Substitutions in an antibody Fv against shikimate kinase

A leucine on a helix of shikimate kinase stood out at this site, because both chains of the starting antibody Fv gathered around it. Nothing was measured here: all structures and effects on binding were computed predictions.

The target, from Actinomycetota: MAPRVILIGPMGSGKTTIGQLVASNLGIAFRDTDHVIEERAGKSVSDIFLEDGEDEFRILEKKVLRDELLSDDTVLALGGGAPISVDAQSALRAIASPVIYLDISLATVAPRIGFNRDRPLLLHNPRGQWQTLMEARRPIYESIADSVIDVNEKSESEIVSLVLEVLK

The starting Fv: VH: QVQLVQSGAEVKKPGSSVKVSCKASGGTLNNTIVNWVRQAPGQGLEWMGGINHNSGTTNYAQKFQGRVTITADKSTSTAYMELSSLRSEDTAVYYCARAPIGEFLSGHILSVWGQGTTVTVSS VL: QSVLTQPPSASGTPGQRVTISCSGSSSNIGSSGVNWYQQLPGTAPKLLIYDDDNRLSGVPDRFSGSKSGTSASLAISGLQSEDEADYYCAAVDVSLLEYVFGGGIKLTVL

HC and LC mark the antibody's heavy and light chains, and residues without a prefix belong to the target. Numbering runs sequentially along each chain and follows no antibody scheme.

That leucine, L50, lay against HC P100, HC L105, HC I109, LC Y50 and LC L56. In CDR-H3, HC F104 reached M11 and HC E103 paired with R137, while CDR-H1 and CDR-H2 met the target loop carrying L123. Each variant was made from the best design so far, called the parent sequence.

The HC T58F variant did essentially nothing to predicted binding. This CDR-H2 threonine only grazed L123, and the phenylalanine did the same. A larger hydrophobic side chain generally helps only if it finds a surface to cover. The parent sequence was kept.

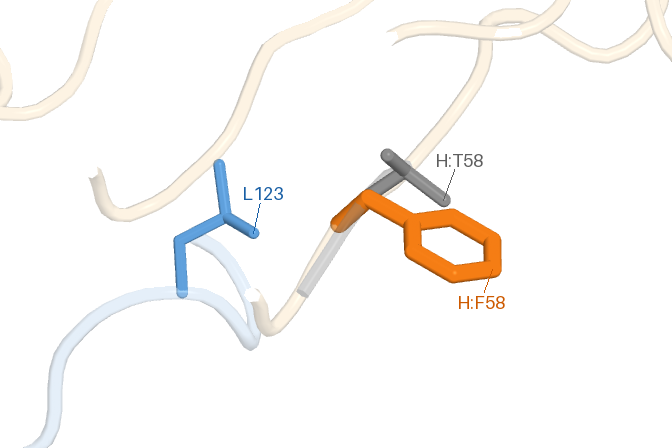
HC T58F beside L123, with the old side chain in gray, the new one in orange and the target in blue. The close-ups each come from a single predicted structure, whose polar contacts are dashed; the description keeps to bonds found in a majority of the models.

After LC V94D, the modelled interface was plausibly more stable. The CDR-L3 valine had rested on P120, whereas the aspartate lay against R119 and formed a salt bridge with it. Nearby, LC V92 moved from P120 and L122 to L121, LC L97 met L122, and HC N59 gained a hydrogen bond to the L121 backbone. Matching the loop's positive charge probably helped. This variant became the parent sequence.

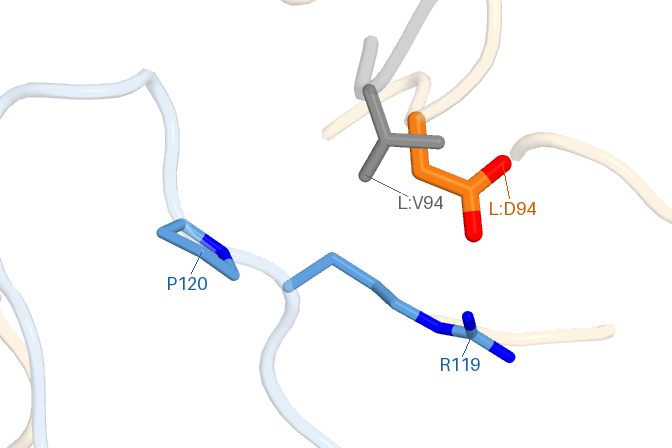
LC V94D with target residues R119 and P120.

The short version for HC P100V with HC S106K: likely worse binding, as predicted. The proline had sat against L50, but the valine only brushed F49 and L50, and LC L56 lost L50 too. The lysine exchanged serine's faint contacts with D118, H124 and P126 for a hydrogen bond to the G114 backbone. Looser packing around L50 may explain the loss, although the substitutions were not separated. The pair was dropped.

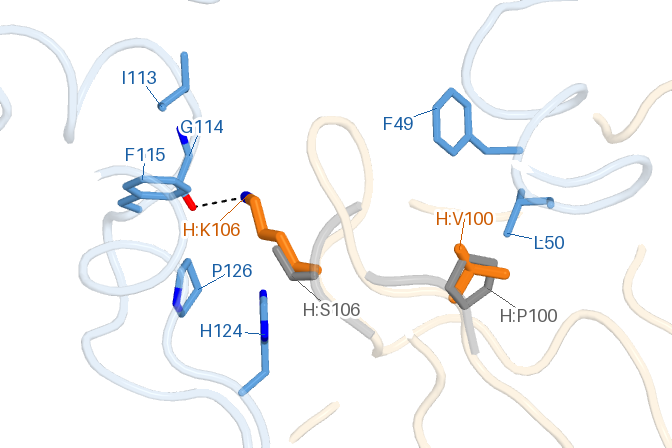
HC P100V and HC S106K, with target residues including F49, L50, G114 and H124.

What HC S106E with HC S111R did to predicted binding was reduce it sharply. The glutamate made closer contact with H124 and P126 than serine had. The arginine still touched L50 but lacked the hydrogen bond from HC S111 to its backbone, and HC R98 lost its bonds to the F49 and L50 backbone. A bulky cation may have disturbed this polar network, though the glutamate could share the blame. Neither was kept.

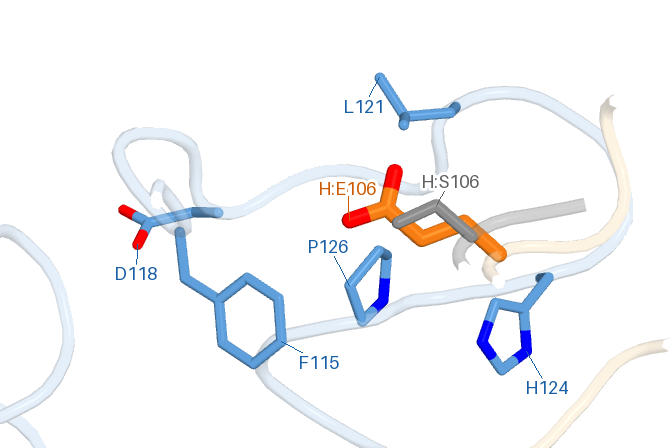
HC S106E, with target residues including D118, H124 and P126.

With HC N52D and HC H108K, the computed interface was plausibly as stable as before. The aspartate gave up asparagine's hydrogen bond to the L123 backbone. The lysine lost histidine's bond to D118 and leaned on H124 instead. Either those bonds contributed little or the new contact offset their loss, and the parent sequence stood.

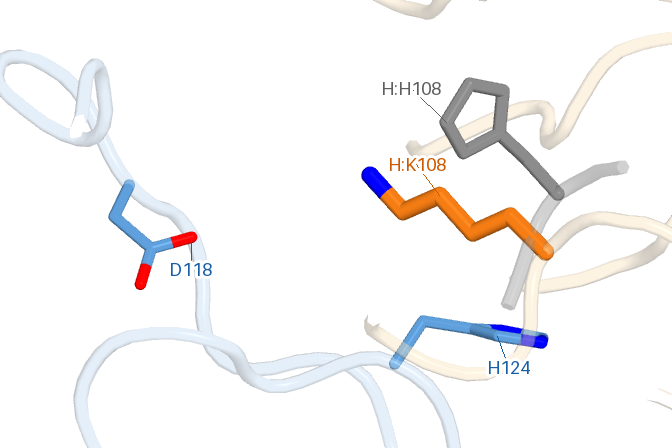
HC H108K with target residues D118 and H124.

For HC H108P, the prediction in brief was likely no change. Proline could not keep the hydrogen bond to D118, but its ring settled against L122 and H124. Elsewhere, HC I33 met H124 and HC W47 met L122, while several hydrogen bonds to the target backbone disappeared. Added packing seemingly balanced the polar losses, and the substitution was not adopted.

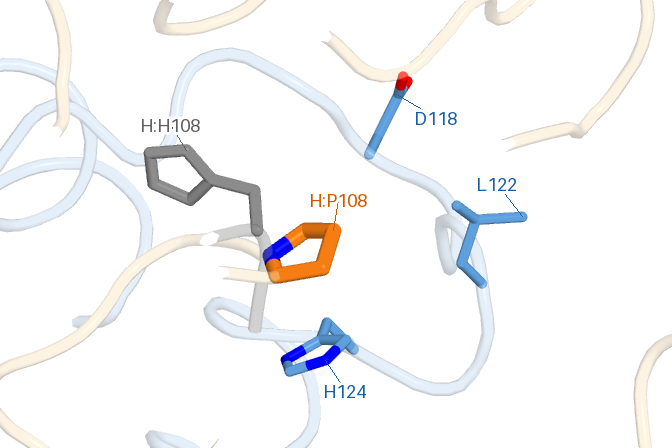
HC H108P with target residues D118, L122 and H124.

Relative to the parent sequence, HC G50Y with LC Y50N reduced predicted binding. Where glycine had hardly reached L123, the new HC tyrosine contacted L122 and bonded to its backbone, but HC N52 and HC N59 lost contacts with that loop. The LC framework tyrosine had covered S46 and L50 and bonded to D47; the shorter asparagine only skimmed L50. Losing that ring is a reasonable explanation, as is crowding at CDR-H2. Both substitutions were discarded.

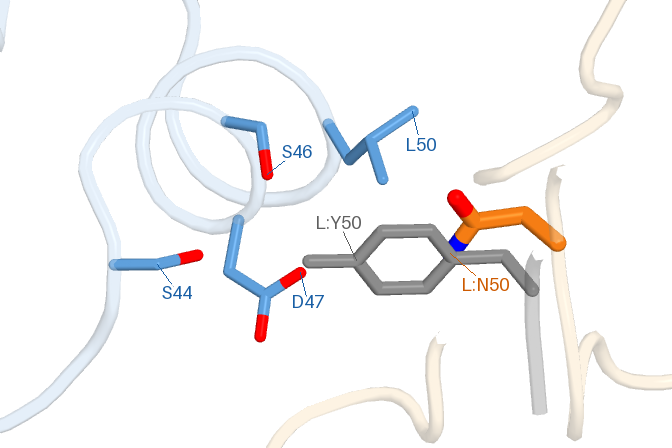
LC Y50N with target residues S44, S46, D47 and L50.

The modelled interface after HC G102S with HC S106K was plausibly more stable. The glycine had lightly touched Q129, whereas the serine lay against F49. The lysine left the neighbourhood of D118, H124 and P126 and merely grazed I113. HC E103 regained contact with M11 and HC T57 met L123, although HC N52 and HC N59 lost hydrogen bonds. CDR-H3 may have settled into a better position, but neither substitution was tested alone. Both entered the parent sequence.

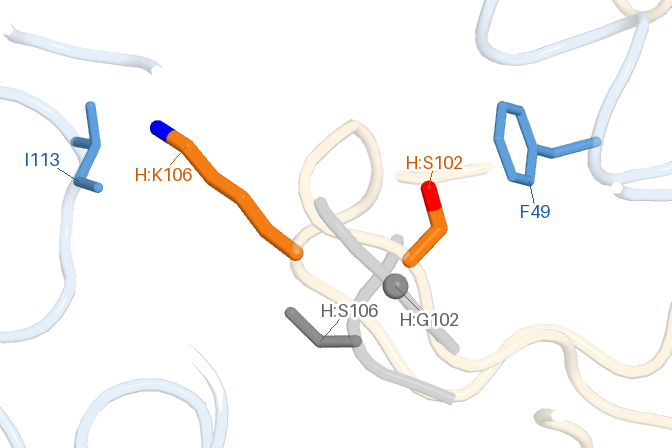
HC G102S and HC S106K with F49 and I113, the old binder superimposed on the new pose.

In short, LC S32N was predicted to leave binding about the same. The CDR-L1 serine had no consistent partner, and the asparagine formed a hydrogen bond to R117. Such bonds at an interface's edge compete with water, which may be why this one added so little. It was not carried forward.

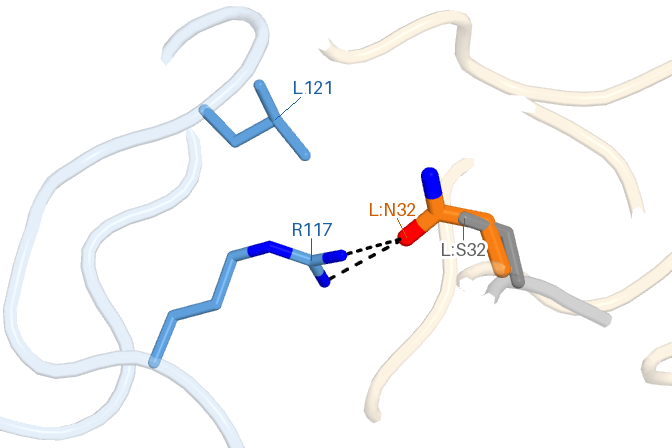
LC S32N with target residues R117 and L121.

The effect of HC L105F on predicted binding was a large reduction. Leucine had fitted against S46 and L50, and phenylalanine kept both while adding F49. However, HC E103 lost its salt bridge to R137, and HC F104 lost its D34 contact and its backbone hydrogen bond to S46. The rigid ring probably displaced its neighbours, at a cost that new CDR-H1 contacts with E54 and D55 did not repay. The leucine stayed.

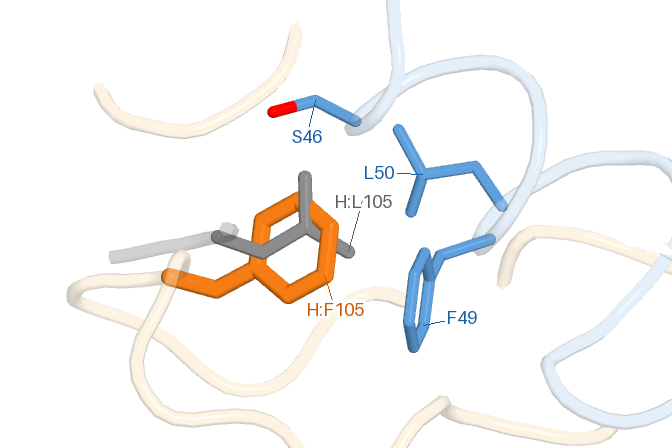
HC L105F with target residues S46, F49 and L50.

Following HC F104Y, the computed interface was plausibly more stable. Phenylalanine had occupied a pocket lined by M11, D34, V45, F49 and F57, with its backbone bonded to S46. Tyrosine preserved all of this and added a hydrogen bond to D34. Its hydroxyl apparently gave a partner to the carboxylate in an otherwise hydrophobic pocket. This variant became the parent sequence.

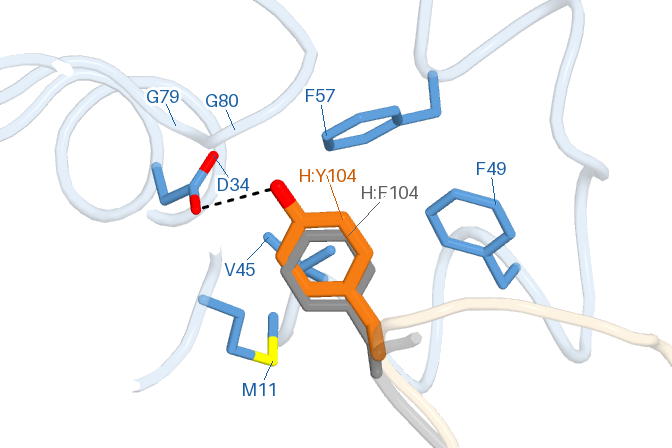
HC F104Y, with target residues including M11, D34, V45, F49 and F57.

The short prediction for HC S102F: likely worse binding. The phenylalanine kept serine's contact with F49 and added V45, but HC Y104 lost F49, F57 and its backbone bond to S46. The two rings seem to have competed for the same pocket, so the new contact came at the expense of established ones. The serine was retained.

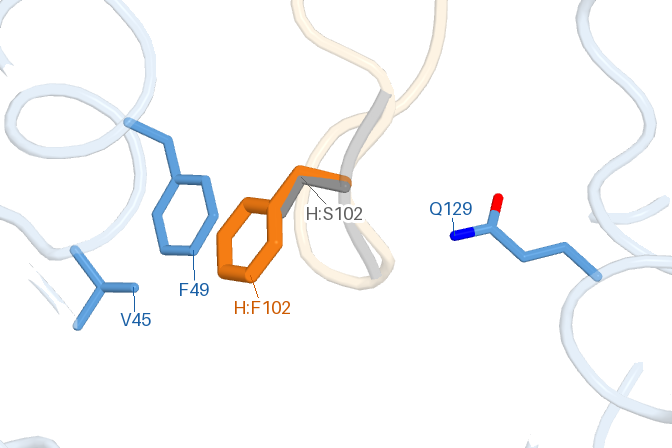
HC S102F with target residues V45, F49 and Q129.

Together, HC I33L and HC I101L did essentially nothing to expected binding. HC L33 touched L123 and H124 just as isoleucine had, while HC L101 firmed up a marginal contact with H124. These substitutions preserved size and hydrophobicity, and this surface appeared indifferent to the altered branching. The parent sequence was unchanged.

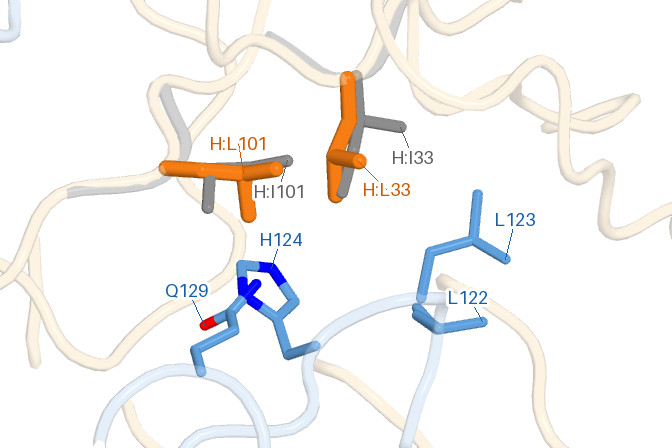
HC I33L and HC I101L with target residues L122, L123, H124 and Q129.

After HC N59M with LC Y50H, the predicted interface was plausibly as stable as before. Methionine added L122 to asparagine's contact with L123. Histidine lost tyrosine's contact with S46 but, unlike the earlier asparagine, still covered L50 and bonded to D47. A smaller polar ring may therefore suffice, unless the methionine masked a loss. Neither was adopted.

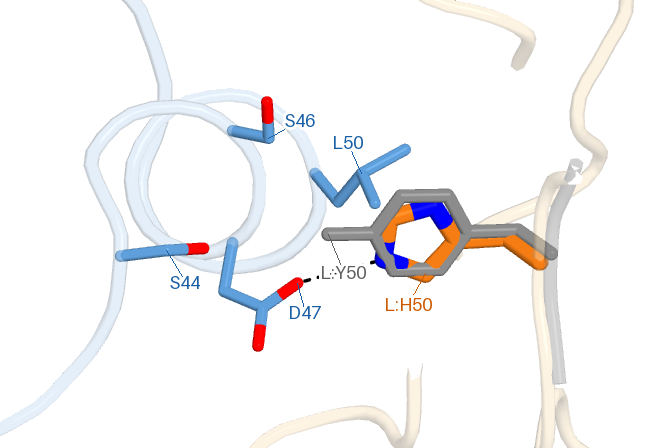
LC Y50H with target residues S44, S46, D47 and L50.

The best design overall carried LC V94D, HC G102S, HC F104Y and HC S106K. It was predicted to bind far better than the starting Fv, with a confidently modelled interface.

Its sequence: VH: QVQLVQSGAEVKKPGSSVKVSCKASGGTLNNTIVNWVRQAPGQGLEWMGGINHNSGTTNYAQKFQGRVTITADKSTSTAYMELSSLRSEDTAVYYCARAPISEYLKGHILSVWGQGTTVTVSS VL: QSVLTQPPSASGTPGQRVTISCSGSSSNIGSSGVNWYQQLPGTAPKLLIYDDDNRLSGVPDRFSGSKSGTSASLAISGLQSEDEADYYCAAVDDSLLEYVFGGGIKLTVL

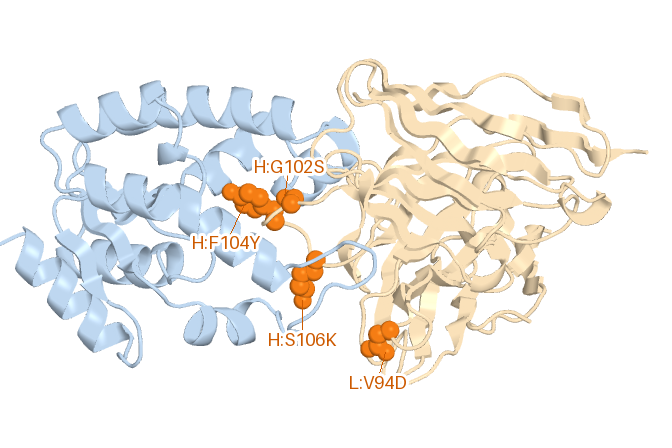
The whole final complex, with the target in pale blue, the binder in pale orange and the substituted side chains as orange spheres.

For this target, the predictions favored a tyrosine at HC 104, filling the hydrophobic pocket and bonding to D34, beside a glutamate at HC 103 paired with R58 and R137. They favored a snug enclosure of L50 by HC P100, HC L105, HC I109 and a hydrogen-bonding ring at LC 50, with HC R98 and HC S111 holding the target backbone. An acidic side chain suited LC 94, whose partner was first R119 and, in the final model, R117. Serine at HC 102 and lysine at HC 106 were supported only as a pair.

The predictions argued against phenylalanine at HC 102 or HC 105, where extra bulk appeared to unseat the ring at HC 104, and against combinations that loosened the hold on L50. Extra hydrophobic contact along L122 to H124 was often tolerated but brought no clear gain by itself.